Mutating a minibinder against a Lokiarchaeota flavodoxin

The target was flavodoxin from a Candidatus Lokiarchaeota archaeon.

Target sequence: MNILVVYYSLTGNTRMIAEEIAASLNSELLELKPVKELDPESGMKYFWGGFQATMRKKPELEQFEIDPMDYDLLFLGSPVWAWRQSPPMLSFVKKYDLSGKKLALWMCAAGNGVKARERFTKVLKDCNVIADICFQEPLQNNPENAKKTATEWAINIVRKIQN

Starting binder: MNFEELLEQLKKVLKKELGITDEEVDDFVKTLGPLNLDEEEAEIVVIYIVYELGKKAGASDERILELQNLLVRAVDEASN

In silico complex, binder last:
């Protein structure tokens, strides 16, 4: 079974969890990077313009060598922005036909993440989402426990599939 | 939450974090003109208001993200 961990992170919360999951499973890791704007202020356009247009726009992503279609299980991680998944993650899940894959979702949120998890899952309603979890600001809230939780969550998912 | 309810949460966050008054928020909202917003549009607009008033108050982009996340947290807690 080929496993890929895919994430977008701005503040490092999602990155910390992604790195822990990938390390625990010895999986490939793919960071999503939106194409930077040429105007220095437009680098923030994806950050702030993400919430103006997040509901409706999918930013262009920098090219990557990994082909997500080569994997059977994808872990998809996003921060919660404006009560939903981030624009780079939306771009990723709309770019590929993931309907034949098993998907495990995680989000990192300042709040409880309930609405965002519902919206992220709804975007993927035609896919096989087998698990989801939310971490509340894991860099600031007991990061060692958050890493342990992420490892246990990821390993349990793989065990259930292989069972 | 509708726009009025979201705006009340926004006012609490900006007053606490930046000292921005309810009047300053209301004055900015007036510049947007009449608004007839569904829930998703209201969410977008309140996130935009935090950005604009944060920038006007001299907040860094990182600080503005923190304020937007505080708003998300406050709204989530009030929606129980």
């Amino acid at each position: 079974m080929n496993i890929l961990v895919v994430y977008y992170s701005l503040t490092g919360n999602t990155r910390m969890i992604a790195e822990e999951i990938a390390a625990s499973l010895n999986s490939e890791l793919l960071e999503l990077k939106p194409v930077k704007e040429l105007d220095p202020e437009s680098g923030m356009k994806y950050f702030w313009g993400g919430f103006q247009a997040t509901m409706r726009k999918k930013p262009e992503l920098e090219q990557f060598e990994i082909d997500p279609m080569d994997y059977d299980l994808l872990f998809l991680g996003s921060p919660v922005w404006a009560w939903r998944q981030s624009p780079p993650m939306l771009s990723f899940v709309k770019k590929y036909d993931l309907s034949g894959k098993k998907l495990a979702l995680w989000m990192c949120a300042a709040g409880n993440g309930v609405k965002a998890r519902e919206r992220f899952t709804k975007v993927l309603k035609d896919c096989n989402v087998i698990a989801d979890i939310c971490f509340q600001e894991p860099l600031q809230n007991n990061p060692e426990n958050a890493k342990k939780t992420a490892t246990e969550w990821a390993i349990n998912i793989v065990r259930k599939i292989q069972n | 939450m509708n726009f009025e309810e979201l705006l009340e949460q926004l006012k609490k966050v900006l007053k606490k974090e930046l000292g921005i008054t309810d009047e300053e928020v209301d004055d900015f909202v007036k510049t947007l003109g009449p608004l007839n917003l569904d829930e998703e549009e209201a969410e977008i607009v309140v996130i935009y208001i935090v950005y604009e008033l944060g920038k006007k108050a001299g907040a860094s982009d990182e600080r503005i993200l923190e304020l937007q996340n505080l708003l998300v947290r406050a709204v989530d807690e009030a929606s129980n």

All structures and binding effects described here were computed, and none was measured.

The first variant carried Val45→Leu in helix 3 of the binder, and it ranked higher than the starting design. Val45 had made no lasting contact with the target, whereas leucine packed against the target's Trp48. Leucine reaches one carbon farther, which probably let it meet the indole ring. The binder's Tyr48 also gained a hydrogen bond to the backbone of that tryptophan, and its Tyr51 came to rest against the target's Lys45. This variant became the parent sequence.

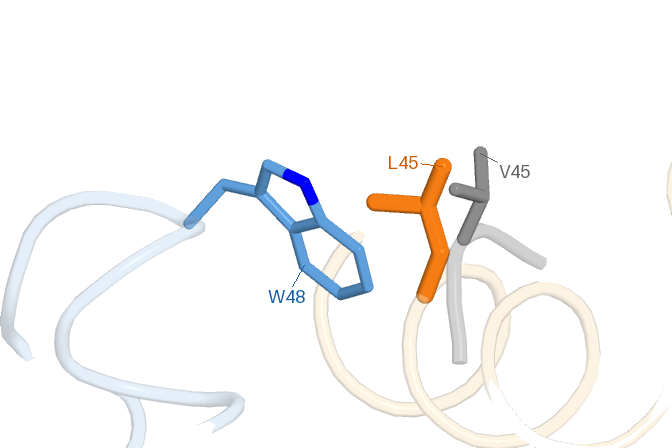
Val45→Leu beside the target's Trp48, with the old side chain in gray, the new one in orange and target residues in blue. Each close-up shows one of several predicted models, with close polar atoms joined by dashes; a bond that most other predictions lack is treated as absent in the text.

Glu40→Arg in helix 3 was combined with Asp76→Asn in helix 4, and the predicted effect was strongly negative. In the parent, Glu40 formed salt bridges with the target's Arg56 and Arg84. Asp76 hydrogen-bonded to the target's Trp83 and to the backbone of its Asn112. The variant could not be placed reliably on the target. An arginine facing other arginines could be repelled, and asparagine is a weaker hydrogen-bond acceptor than aspartate, so either mutation might have been responsible. The parent was kept.

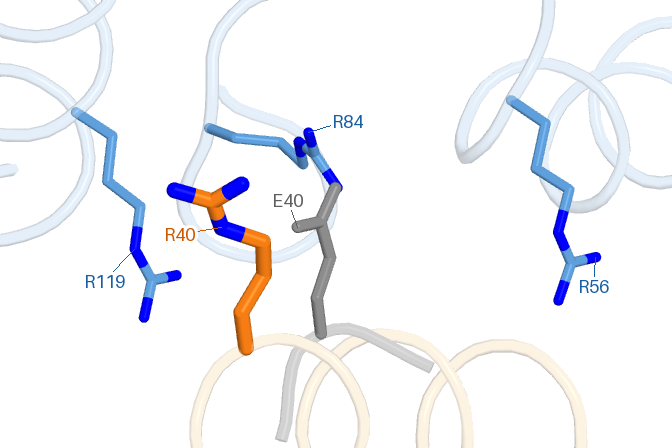
Glu40→Arg with the target's Arg56, Arg84 and Arg119.

Pairing Glu40→Asp with Asp76→Asn also ranked far below the parent sequence and was dropped. Again no dependable binding pose emerged. Keeping a negative charge at position 40 was therefore not enough in this pair. Aspartate may have been too short to reach the target's arginines, or the shared mutation at position 76 may have been damaging by itself.

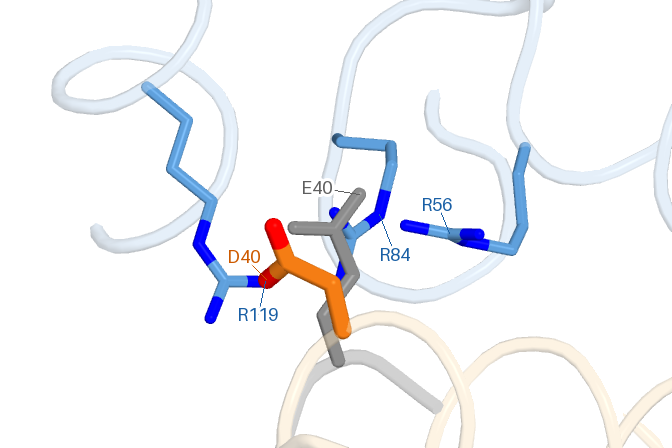
Glu40→Asp with the target's Arg56, Arg84 and Arg119.

With Leu32→Val in helix 2 and Arg73→Leu in helix 4, predicted affinity was lower. Leu32 had only grazed the target's Trp48, and valine lost that touch. Leu73 packed against the target's Ala110 but could not replace the salt bridge from Arg73 to the target's Glu137. Elsewhere, the binder's Leu65 met the target's Leu10, while its Tyr51 left the target's Lys45. The lost charge pair was a plausible cause, though it was not tested alone. Neither mutation was retained.

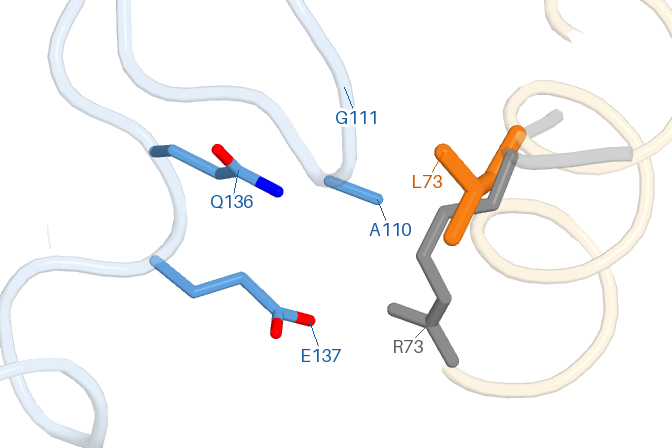
Arg73→Leu with the target's Ala110, Gly111, Gln136 and Glu137.

The next variant, Ile44→Trp in helix 3 with Asn80→Glu at the binder's C-terminus, ranked higher than the parent. Ile44 had packed against the target's Trp48, Phe51 and Met55. Tryptophan kept Phe51 and Met55, gave up Trp48, and extended to Trp81, Ala82 and Arg84. Its broad ring seemed well suited to spanning this largely nonpolar surface. Glu80, like the asparagine before it, only brushed the target's Asn112, and the binder's Tyr51 lost its contact with the target's Lys45. The contacts pointed to the tryptophan, but the gain belonged to the pair, and both were carried forward.

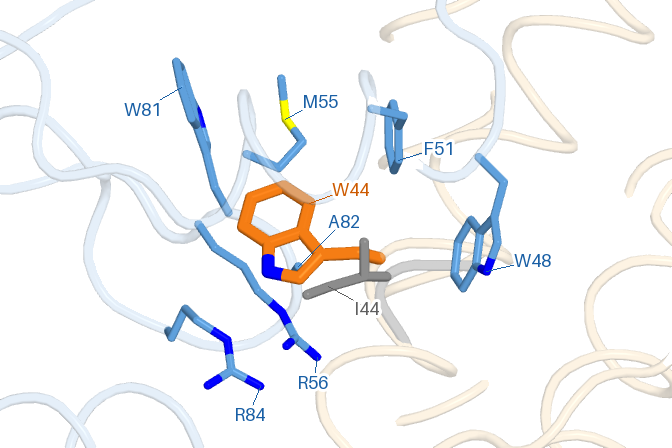
Ile44→Trp among the target's Trp48, Phe51, Met55, Arg56, Trp81, Ala82 and Arg84.

Phe28→Trp in helix 2 and Glu41→Gln in helix 3 together had a positive predicted effect. Phe28 had lain against the target's Phe47, while Trp28 made no consistent contact. Glu41 had hydrogen-bonded to the target's Gln52 and formed a salt bridge with its Arg56, while Gln41 merely skimmed Phe51 and Gln52. These losses did not explain the result, but other contacts shifted too. The binder's Tyr48 exchanged the target's Phe51 for Met44, the binder's Tyr51 also met Met44, and its Asn69 gained a hydrogen bond to the target's Glu137. The binder may have settled a little differently. Both mutations entered the parent sequence.

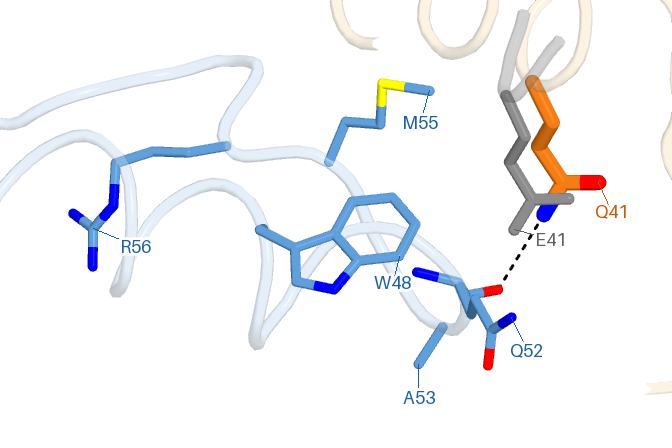
Glu41→Gln with the target's Trp48, Gln52, Ala53, Met55 and Arg56.

A variant with Glu43→Arg in helix 3 and Asn69→Thr in helix 4 ranked much lower. Glu43 had packed against the target's Trp83 and formed salt bridges with its Arg84, Lys115 and Arg119. Asn69 had touched the target's Ala110 and hydrogen-bonded to its Glu137. The new complex was too uncertain for contacts to be assigned. Placing a positive charge in such a basic cluster was the likelier problem, although threonine may have contributed. The parent stayed unchanged.

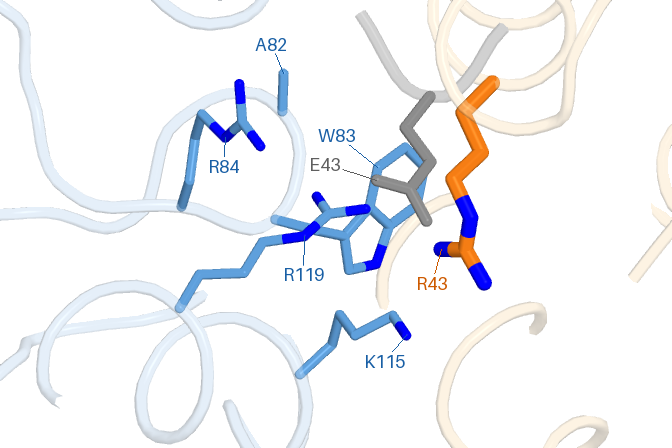
Glu43→Arg with the target's Ala82, Trp83, Arg84, Lys115 and Arg119.

Predicted affinity was higher with Tyr51→Phe in helix 3 and Leu65→Ser in helix 4. The binder's Tyr51 had packed against the target's Met44, and its Leu65 had lightly touched the target's Thr11. Neither replacement held a contact with the target. The binder's Tyr48, however, regained its packing against the target's Phe51. That aromatic contact may have helped, but the mutated side chains themselves offered no clear explanation. This variant became the parent sequence.

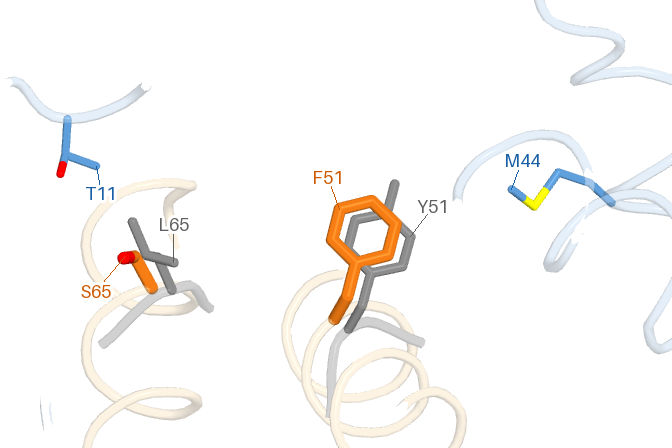
Tyr51→Phe and Leu65→Ser with the target's Thr11 and Met44.

Glu43→Gln, made alone, had a large negative predicted effect. The parent's salt bridges to the target's Arg84, Lys115 and Arg119 require a charge, and without it the binder found no convincing pose. Glutamine has nearly the size and shape of glutamate, so this variant gave good grounds to infer that the carboxylate itself mattered. The same reasoning fitted the earlier arginine at this position. Glu43 was kept.

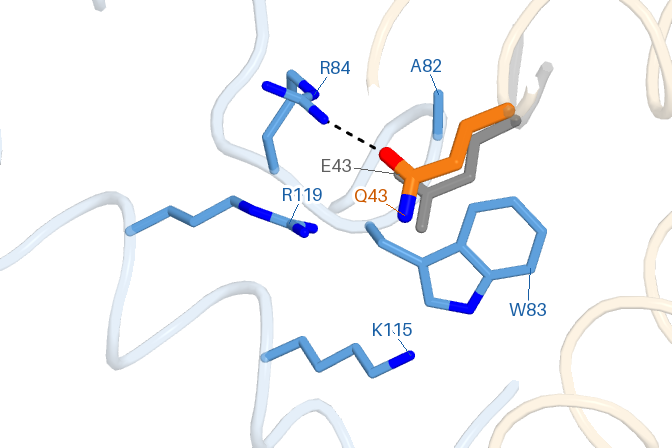
Glu43→Gln with the target's Ala82, Trp83, Arg84, Lys115 and Arg119.

Thr31→Ser in helix 2, together with Glu40→Gln, ranked far lower than the parent. Neither threonine nor serine at position 31 engaged the target. Glu40 in this parent packed against the target's Lys57 and Arg84 and formed salt bridges with both, whereas glutamine kept only the packing on Arg84. The binder's Val46 also lost the target's Trp83, and its Tyr48 lost the target's Phe51. Removing the charge probably loosened helix 3 on the target, though an indirect effect of serine could not be excluded. The variant was set aside.

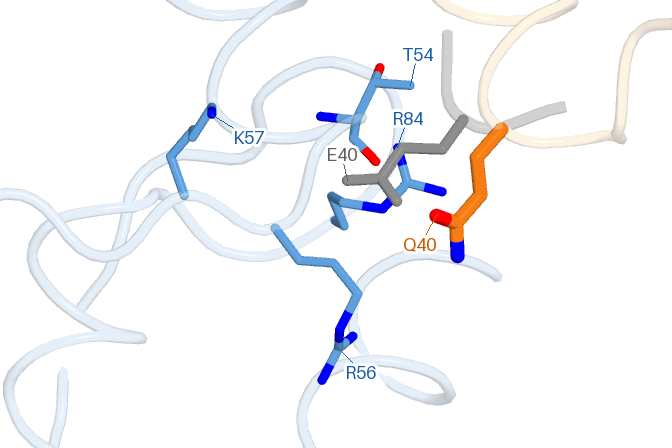
Glu40→Gln with the target's Thr54, Arg56, Lys57 and Arg84.

For Glu40→Lys with Asn69→Met, predicted affinity was much lower. Lys40 lay against the target's Met55 and Arg84, but the salt bridges were gone and like charges were now close together. Met69 kept the asparagine's contact with the target's Ala110 and added packing against its Glu137. The charge reversal was thus the more likely cause, and neither mutation was adopted.

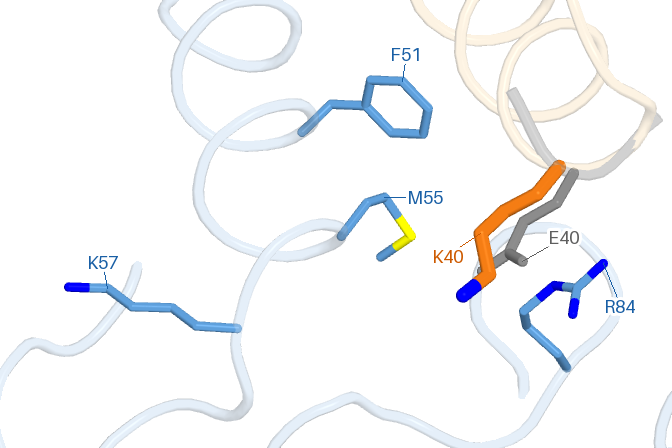
Glu40→Lys with the target's Phe51, Met55, Lys57 and Arg84.

The single mutation Glu80→Asp ranked far below the parent sequence. Glutamate had made only a glancing contact with the target's Asn112, and the shorter aspartate made no persistent one. The binder's Tyr48 also lost its packing against the target's Phe51. These small changes did not account for so large a drop, particularly as the charge was unchanged. Glu80 remained.

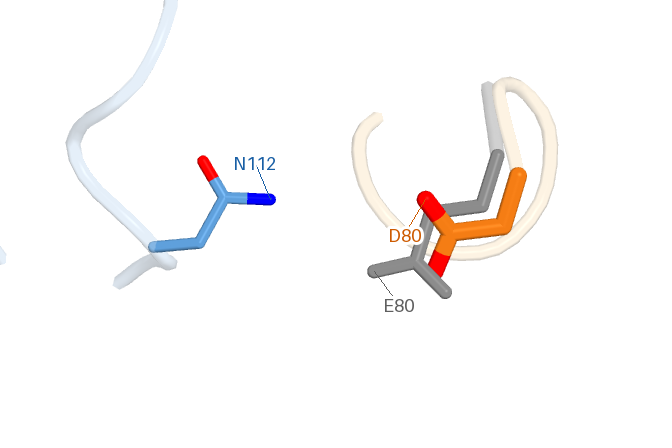
Glu80→Asp with the target's Asn112.

The predicted effect of Trp44→Val alone was strongly negative. Trp44 had packed against the target's Phe51, Met55, Trp81, Ala82 and Pro87. Valine kept only Phe51 of these and met Phe47 and Thr54 instead. The binder shifted, bringing its Val72 onto the target's Ala110 and its Arg73 and Asp76 onto the target's Gly111, while its Val46 and Tyr48 lost the target's Trp83 and Phe51, respectively. A small side chain apparently could not fill the space occupied by the indole, in keeping with the earlier gain when tryptophan replaced isoleucine. Trp44 was retained.

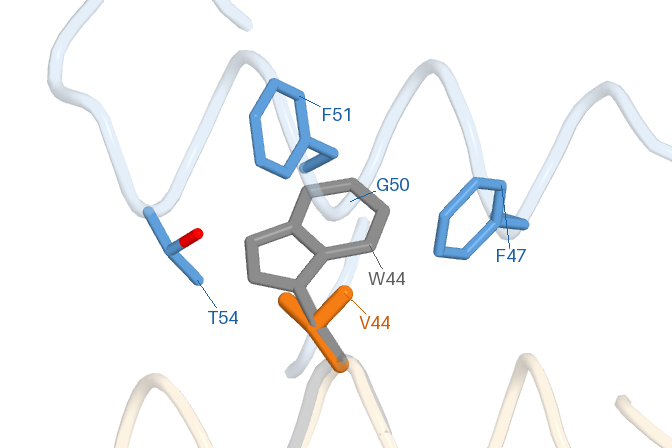
Trp44→Val, with the old binder laid onto the new pose, beside the target's Phe47, Gly50, Phe51 and Thr54.

Glu40→Asp combined with Glu43→Met ranked much lower and was discarded. The two glutamates had between them paired with the target's Lys57, Arg84, Lys115 and Arg119, and the variant gave no trustworthy pose. Judging from Glu43→Gln, losing the charge at position 43 could have been sufficient, so the effect of aspartate at position 40 remained unresolved.

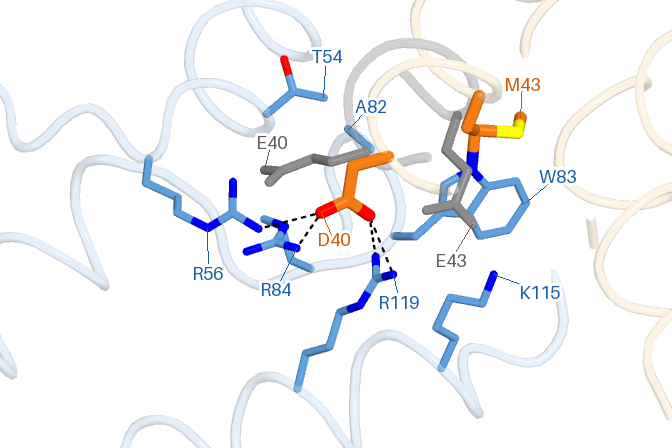
Glu40→Asp and Glu43→Met with the target's Thr54, Arg56, Ala82, Trp83, Arg84, Lys115 and Arg119.

Leu32→Trp with Glu39→Tyr in helix 3 gave lower predicted affinity. Leu32 had no regular contact in this parent, and tryptophan reached the target's Trp48. Glu39 had formed salt bridges with the target's Lys115 and Arg119, whereas tyrosine only grazed Arg119. The new aromatic contact seemingly did not make up for the lost charge pairs, and the parent was kept.

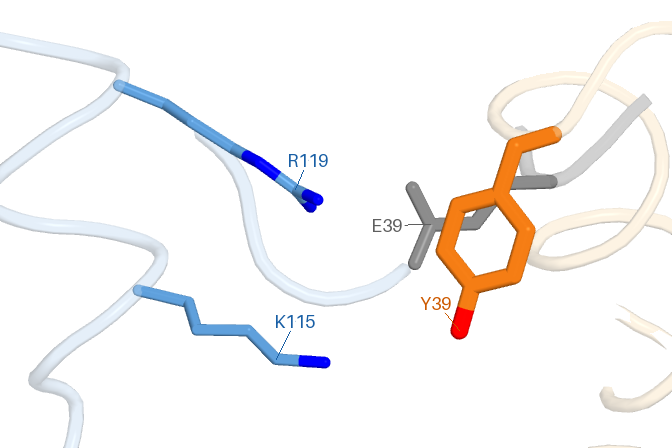
Glu39→Tyr with the target's Lys115 and Arg119.

The best design overall was the parent sequence established by Tyr51→Phe and Leu65→Ser, which also carried Phe28→Trp, Glu41→Gln, Ile44→Trp, Val45→Leu and Asn80→Glu. It ranked far higher than the starting binder, and its interface was predicted with confidence.

Final binder: MNFEELLEQLKKVLKKELGITDEEVDDWVKTLGPLNLDEEQAEWLVIYIVFELGKKAGASDERISELQNLLVRAVDEASE

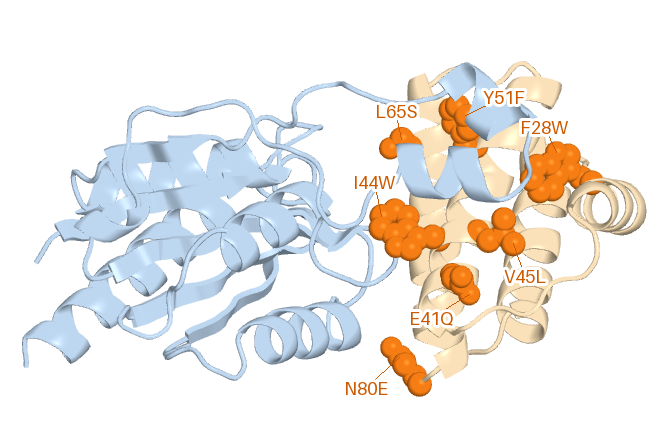
The whole final complex, with the target in pale blue, the binder in pale orange and side chains that differ from the start as orange spheres.

Against this target, the predictions favored a binder whose helix 3 combined acidic and nonpolar side chains. Glutamates at positions 39, 40 and 43 faced the target's Lys57, Arg84, Lys115 and Arg119. The evidence was most direct for Glu43, since the other two were only changed in pairs. Position 44 favored a large aromatic residue spanning the target's Phe51, Met55, Trp81, Ala82 and Pro87, and position 45 favored leucine over valine against the target's Trp48. The binder's Tyr48 covered the target's Met44 and Phe51, while its Val46, Ile47, Val72 and Val75, which were never varied, packed around the target's Trp83.

On helix 4, the best model kept Asn69 against the target's Ala110, Arg73 paired with the target's Glu137, and Asp76 hydrogen-bonded to the target's Trp83 and Asn112, although none was tested alone. Glutamate was preferred to aspartate at position 80 for reasons that remained unclear. The predictions argued most consistently against neutralizing or reversing the charges at positions 39, 40 and 43, and they also disfavored shrinking the side chain at position 44.